# Fitting a nanobody to a RelE/ParE toxin

The surface this nanobody covers, on a type II toxin-antitoxin system RelE/ParE family toxin, combines a strand near the N-terminus with neighboring helices carrying both greasy and charged side chains.

Target: MNQITFTRRALRDIKKLSLESQHRTELTIDALFDDVRAGDSLHGKWEGYWKLRAGDYRIIYLIKDESHVEIQYVRHRRKAYQRR

Starting nanobody: EVQLVESGGGLVQPGGSLRLSCAASGVTSLADAMGWFRQAPGKGREFVATHEDYLGDYRTNYADSVKGRFTISRDNAGNSVYLQMNSLRAEDTAVYYCLFASYSLYRGTVKYQYWGQGTQVTVSS

Backbone model:
């Protein structure tokens, strides 16, 4: 199983979510146990970052190495990155 | 694979100190506990101390028999837990086991738990 770590910001972001959103977020993050690339890679000024989708929220993470990811923050999709 | 690697046990005189360490690998959780249990010869495993973490907040708990003498702490990354054992007594002689337990945020139920192999602490003259 891969290692998943959390920044203090990520913990604060998750703490603010509803219980239902916390549950969905936790289950979505659990996909990274099997595959550090389970999310989508980001581009532009977000180059090197990855995201997972949990309902209306986006989970932004970095791949630290082949078996370790770090969750950076969780934000509503309208605020997580620049819109097109 | 999840592994708990314990260290720091040994032989010490009464009144002495030891520091136990437990490093977890392959574990992750938004809500979890790491801690220590011990088992003396011919006895059951007993609770010693826990460091419980929930979304960045924490709480420590101690068995009455060790309060004021033992201190549990956890590193910033949350992957290692330590037990500082001061003023050791003969009755502290036991195999000390590290525990990791992960809890669901939503239900608070145990998702999984793991035990270390144990490290021997012997307090003897």
């Amino acid at each position: 199983m891969n290692q998943i770590t959390f920044t203090r910001r990520a913990l604060r972001d998750i703490k603010k979510l509803s219980l239902e959103s916390q549950h969905r977020t936790e289950l979505t993050i659990d996909a990274l146990f099997d595959d550090v690339r389970a999310g989508d890679s980001l581009h532009g000024k977000w180059e090197g970052y990855w995201k997972l989708r949990a309902g209306d929220y986006r989970i932004i993470y970095l791949i630290k190495d082949e078996s370790h990811v770090e969750i950076q923050y969780v934000r509503h999709r309208r605020k997580a990155y620049q819109r097109r | 694979e999840v592994q708990l690697v314990e260290s720091g046990g040994g032989l010490v005189q009464p009144g002495g100190s030891l520091r136990l360490s437990c490093a977890a690998s392959g574990v992750t959780s938004l809500a979890d506990a790491m801690g220590w249990f011990r088992q003396a010869p011919g006895k059951g495993r007993e609770f010693v101390a826990t460091h419980e973490d929930y979304l960045g907040d924490y709480r420590t708990n101690y068995a009455d028999s060790v309060k004021g003498r033992f201190t549990i702490s956890r590193d910033n990354a949350g992957n290692s837990v330590y037990l500082q054992m001061n003023s050791l007594r003969a009755e502290d002689t036991a195999v000390y086991y590290c525990l990791f337990a992960s809890y669901s945020l939503y239900r608070g139920t145990v998702k999984y738990q793991y035990w270390g192999q144990g490290t021997q602490v012997t307090v003897s003259s």

All structures and binding effects here are computed estimates, untested at the bench. Numbering is sequential along each chain, not an antibody scheme. Mutations are always in the nanobody, and each mutant is built on and compared with the current lead, initially the starting design.

## 1. L30P and Y106G

Q: Leu30 in CDR1 rests against target Phe6 and Glu26, and Tyr106 in CDR3 against target His23. Should we expect these mutations to change binding?

A: Yes, for the worse. No reliable pose emerges, so contacts cannot explain why.

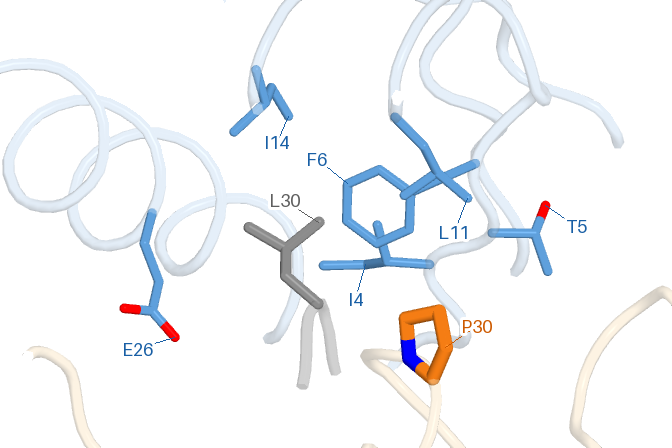
L30P near target Phe6 and Glu26, on the earlier pose (old side chain gray, new orange, target blue). Each close-up shows one of several predicted models, with close polar atoms joined by dashes; the description keeps to bonds found in a majority of the models.

## 2. T28L and Y106Q

Q: Thr28 in CDR1 hydrogen-bonds to target Ile4's backbone, while Tyr106 meets His23. Is this mutant predicted to be less sticky?

A: Yes, less sticky, and its placement is uncertain. Leucine lacks threonine's hydroxyl, which may contribute.

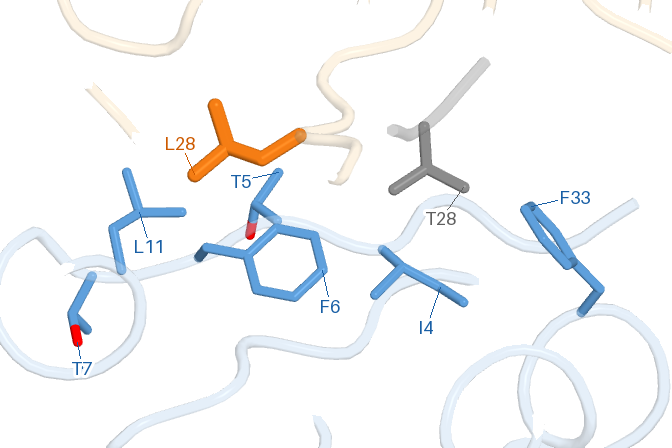
T28L near target Ile4 and Phe33, on the earlier pose.

## 3. T28W and S29I

Q: Beside Thr28 and its backbone bond, Ser29 grazes target Phe6. Do bulkier replacements enhance predicted affinity?

A: No, they diminish it. The pose is unresolved; crowding against the strand is one possibility.

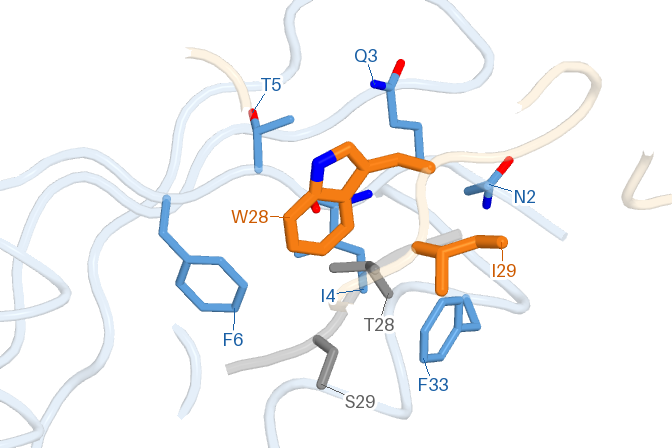
T28W and S29I near target Ile4 and Phe6, on the earlier pose.

## 4. L55F and L105I

Q: Leu55 in CDR2 packs against target Ile14 and Lys15. Leu105 in CDR3 touches target Glu26 and hydrogen-bonds to it through the backbone. Should binding survive these swaps intact?

A: No, it is predicted to weaken, with no dependable pose. Both replacements are hydrophobic, so shape may matter.

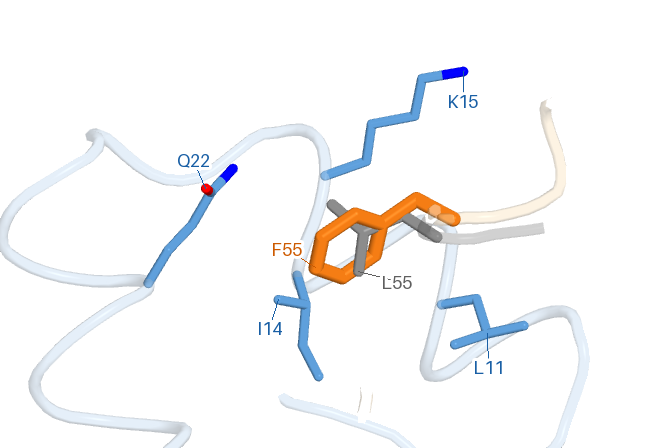
L55F near target Ile14 and Lys15, on the earlier pose.

## 5. G26W, T28S and Y58G

Q: Gly26 (CDR1) and Tyr58 (CDR2) make no lasting target contact, while Thr28 bonds to target Ile4. Does modeled stickiness fall?

A: No, it rises, and this becomes the current lead. Trp26 packs against target Gln3, Ser28 only brushes Ile4 and Thr5, and Gly58 stays uninvolved. The indole's added surface may help, though no mutation is isolated.

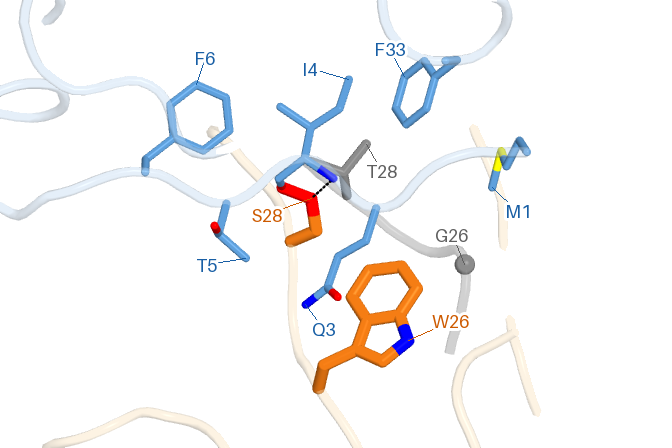
T28S and G26W near target Gln3, Ile4 and Thr5.

## 6. L55I and Y112W

Q: Leu55 covers target Ile14 and Lys15, and Tyr112 in CDR3 covers target Met1 and Phe33. Is predicted affinity enhanced?

A: No, greatly diminished, without a trustworthy pose. Isoleucine's earlier branching or tryptophan's bulk could spoil the fit.

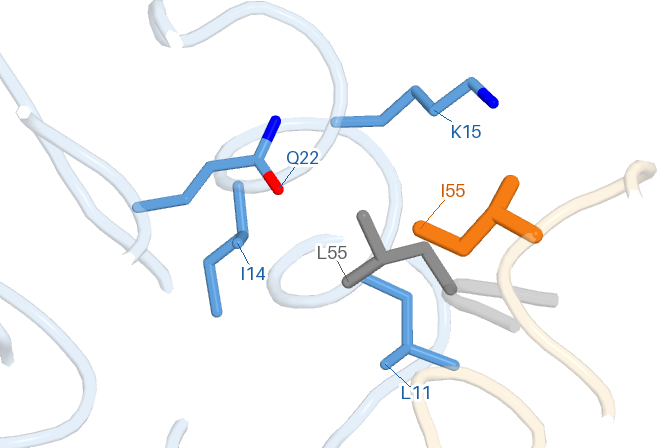
L55I near target Ile14 and Lys15.

## 7. A31N and Y106G

Q: Ala31 in CDR1 has no steady partner, and Tyr106 leans on target His23. Should we expect binding to change?

A: Yes, for the better, and both mutations carry forward. Asn31 finds no partner, and Gly106 skims target Leu19, Gln22 and His23, but the pose shifts. Ser28 now packs against target Phe33, while Tyr54 hydrogen-bonds to target Gln22 and Leu105 packs against it. Leu30 leaves Glu26, and Tyr112 leaves Met1 and Phe33. Removing the ring may let the nanobody resettle, although Y106G did not help alongside L30P in mutant 1.

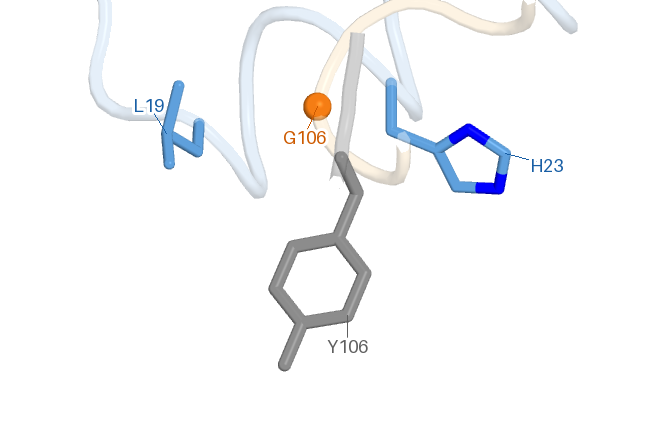
Y106G near target Leu19 and His23, with the old binder on the new pose.

## 8. L30P and D32N

Q: Leu30 now rests on target Phe6, and Asp32 in CDR1 has no steady contact. Is this mutant less sticky in the model?

A: No, stickier, so it takes the lead. Pro30 keeps the Phe6 contact and Asn32 adds none, leaving the gain unexplained by contacts. Proline may stiffen the loop, or losing a charge may help. Both mutations from mutant 1 are now present, suggesting that context matters.

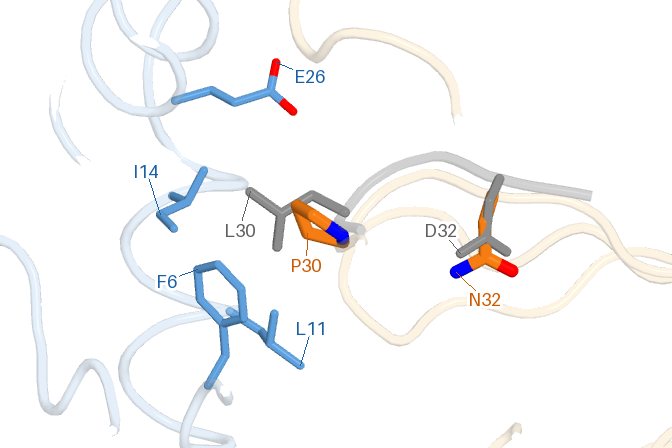
L30P and D32N near target Phe6 and Ile14.

## 9. S28V, Y54H and K111N

Q: In the current lead, Ser28 bonds to target Ile4's backbone and touches Phe33. Tyr54 (CDR2) bonds to target Gln22, and Lys111 (CDR3) forms salt bridges with target Glu26 and Asp30. Does predicted affinity improve?

A: No, it drops sharply, and no pose is convincing. Losing both hydroxyls and the positive charge plausibly removes polar anchors.

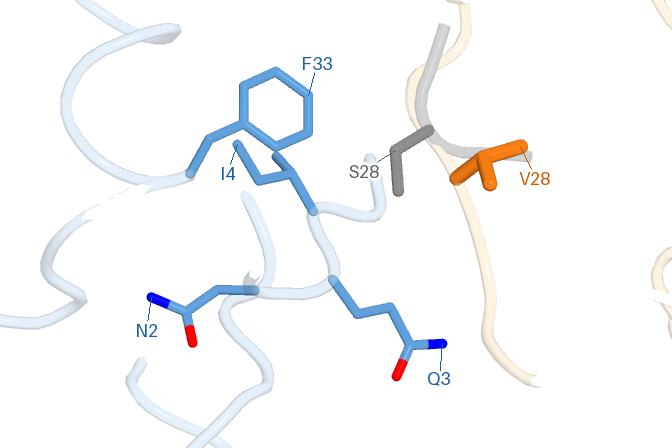
S28V near target Ile4 and Phe33.

## 10. S28R and G106R

Q: Ser28 sits against target Ile4 and Phe33, while Gly106 skims the helix around target His23. Should arginines leave binding intact?

A: No, the prediction is far worse, with no settled pose. Long, charged side chains may not fit here.

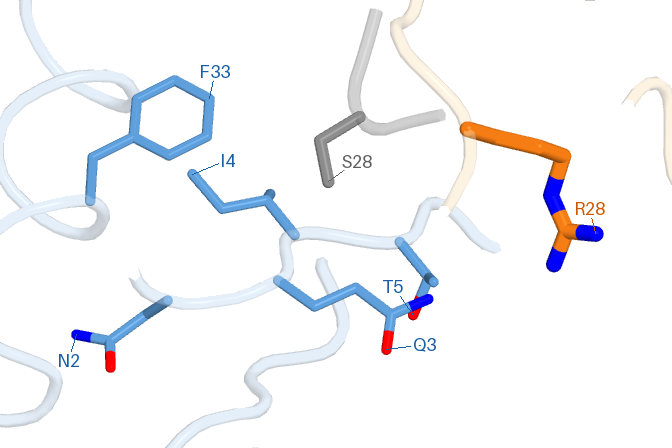
S28R near target Ile4 and Phe33, on the earlier pose.

## 11. S28H and G106V

Q: With histidine and valine at those same sites, by target Ile4 and His23, does predicted stickiness decline?

A: Yes, steeply. His28 merely grazes target Ile4 and Phe6. Val106 packs against target Leu19 and His23, but Tyr54 loses its bond to Gln22, Leu105 its backbone bond to His23, and Arg107 its His23 packing. Added bulk may displace these neighbors.

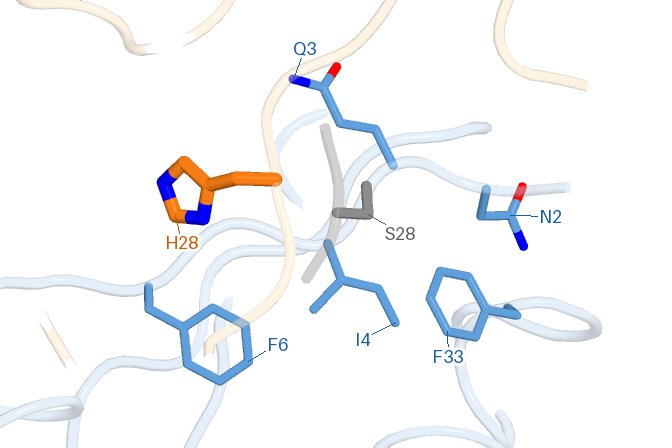
S28H near target Ile4, Phe6 and Phe33.

## 12. L55F, L105V and V110P

Q: Leu55 contacts target Ile14 and Lys15. Leu105 packs against target Gln22 and Glu26, with backbone bonds to His23 and Glu26. Val110 in CDR3 has no regular partner. Is modeled affinity enhanced?

A: No, much diminished, and the pose is unclear. Either leucine's shape may be missed, or proline may distort CDR3.

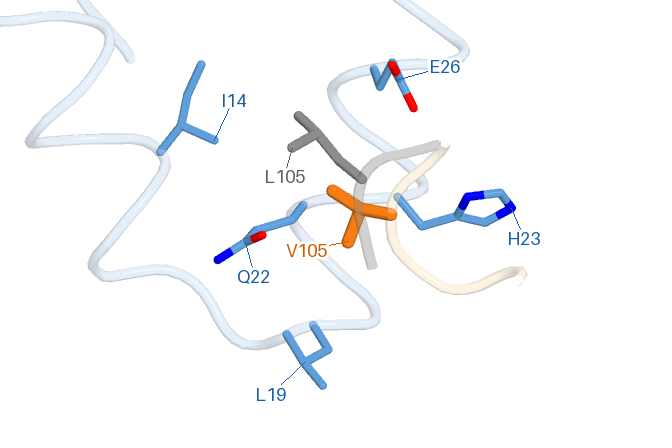
L105V near target Gln22, His23 and Glu26, on the earlier pose.

## 13. P30L and G106Y

Q: Pro30 touches target Phe6, and Gly106 lies lightly by target His23. Should restoring the original residues change predicted binding?

A: Yes, for the worse. Leu30 reaches target Phe6, Ile14 and Glu26, and Tyr106 packs against His23. Yet Tyr54, Leu105 and Arg107 lose the same interactions as in mutant 11, which the extra packing apparently cannot repay.

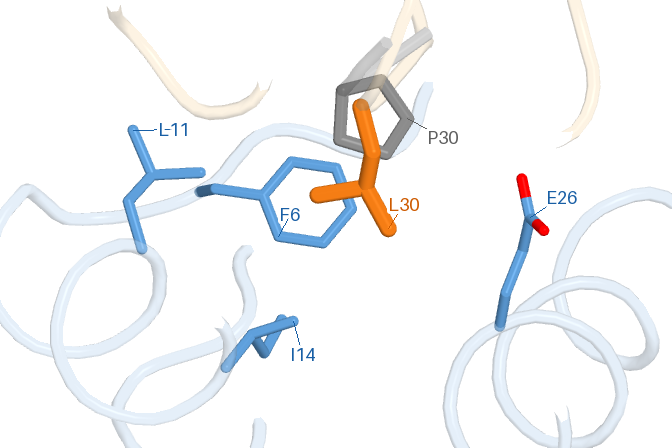
P30L near target Phe6, Ile14 and Glu26.

## 14. L55N and D57R

Q: Leu55 lies against target Ile14 and Lys15, and Asp57 in CDR2 forms a salt bridge with that lysine. Is the mutant predicted to be less sticky?

A: Yes, far less, with no credible pose. Asparagine likely suits the greasy patch poorly, and arginine could repel Lys15.

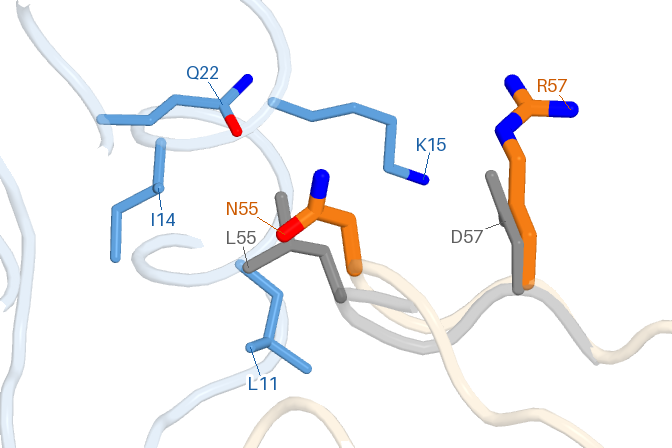
L55N and D57R near target Ile14 and Lys15, on the earlier pose.

## 15. Y103L and G106D

Q: Tyr103 in CDR3 brushes target Glu26, and Gly106 skims target His23. Does computed affinity rise?

A: No, it falls heavily. Leu103 still brushes Glu26 and Asp106 packs against His23, but the same Tyr54, Leu105 and Arg107 interactions vanish. The repetition points toward position 106.

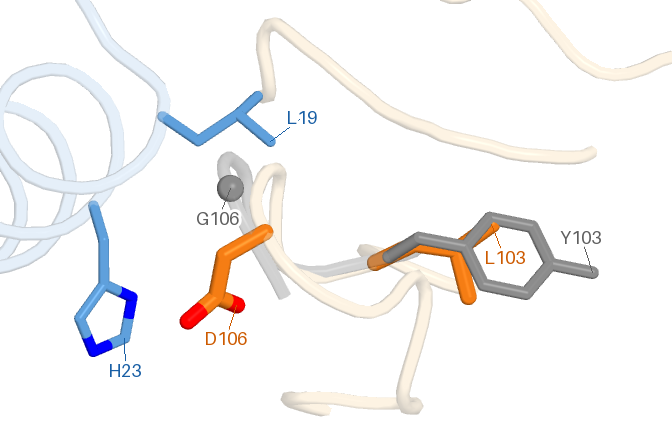
G106D and Y103L near target Leu19 and His23.

## 16. S104Y and G106Q

Q: Ser104 in CDR3 grazes target Glu26, with Gly106 near target His23. Should we expect binding to hold?

A: No, it is predicted to weaken. Tyr104 brushes target Glu26 and Asp30, while Gln106 packs and hydrogen-bonds with His23. The pose shifts: Lys111 gains packing against target Asp30 and Phe33, and Ser28 leaves Ile4 and Phe33 for Phe6's backbone. Tyr54 again loses Gln22, perhaps outweighing the gains.

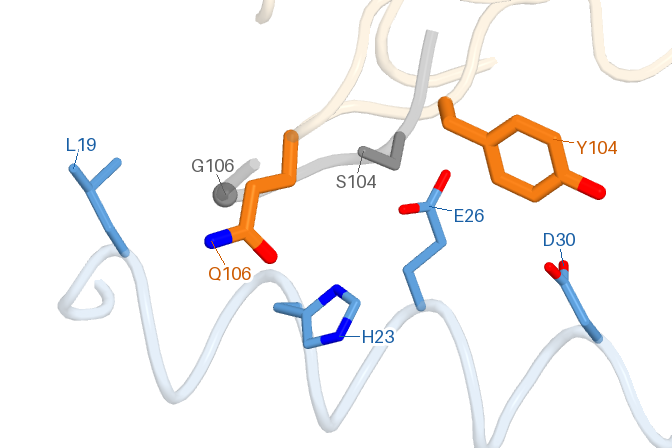
G106Q and S104Y near target His23, Glu26 and Asp30.

## What this target wants

The best design is mutant 8, carrying G26W, T28S, L30P, A31N, D32N, Y58G and Y106G. Its predicted binding is far better than the start's, with moderate confidence in the interface.

Final nanobody: EVQLVESGGGLVQPGGSLRLSCAASWVSSPNNAMGWFRQAPGKGREFVATHEDYLGDGRTNYADSVKGRFTISRDNAGNSVYLQMNSLRAEDTAVYYCLFASYSLGRGTVKYQYWGQGTQVTVSS

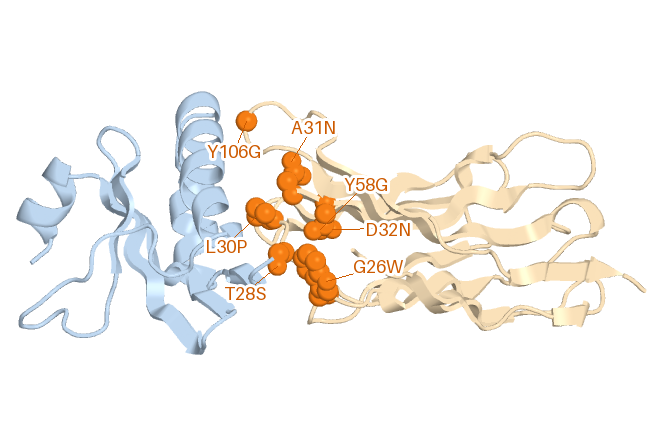
The final complex, target pale blue and nanobody pale orange, with changed side chains as orange spheres.

Along the target's strand, the predictions favor a small hydroxyl residue at nanobody position 28, bonding to Ile4's backbone, and proline at 30 against Phe6, in this background. On the helices, they favor Leu55 against target Ile14 and Lys15, Tyr54 bonding to target Gln22, and Leu105 gripping target Gln22, His23 and Glu26. Charges are complementary: nanobody Asp57 pairs with target Lys15, Arg107 with target Glu20, and Lys111 with target Glu26 and Asp30.

The predictions discourage bulky or purely greasy residues at 28, replacing either leucine, and giving Gly106 a side chain. Since mutations always came in groups, each preference remains an inference.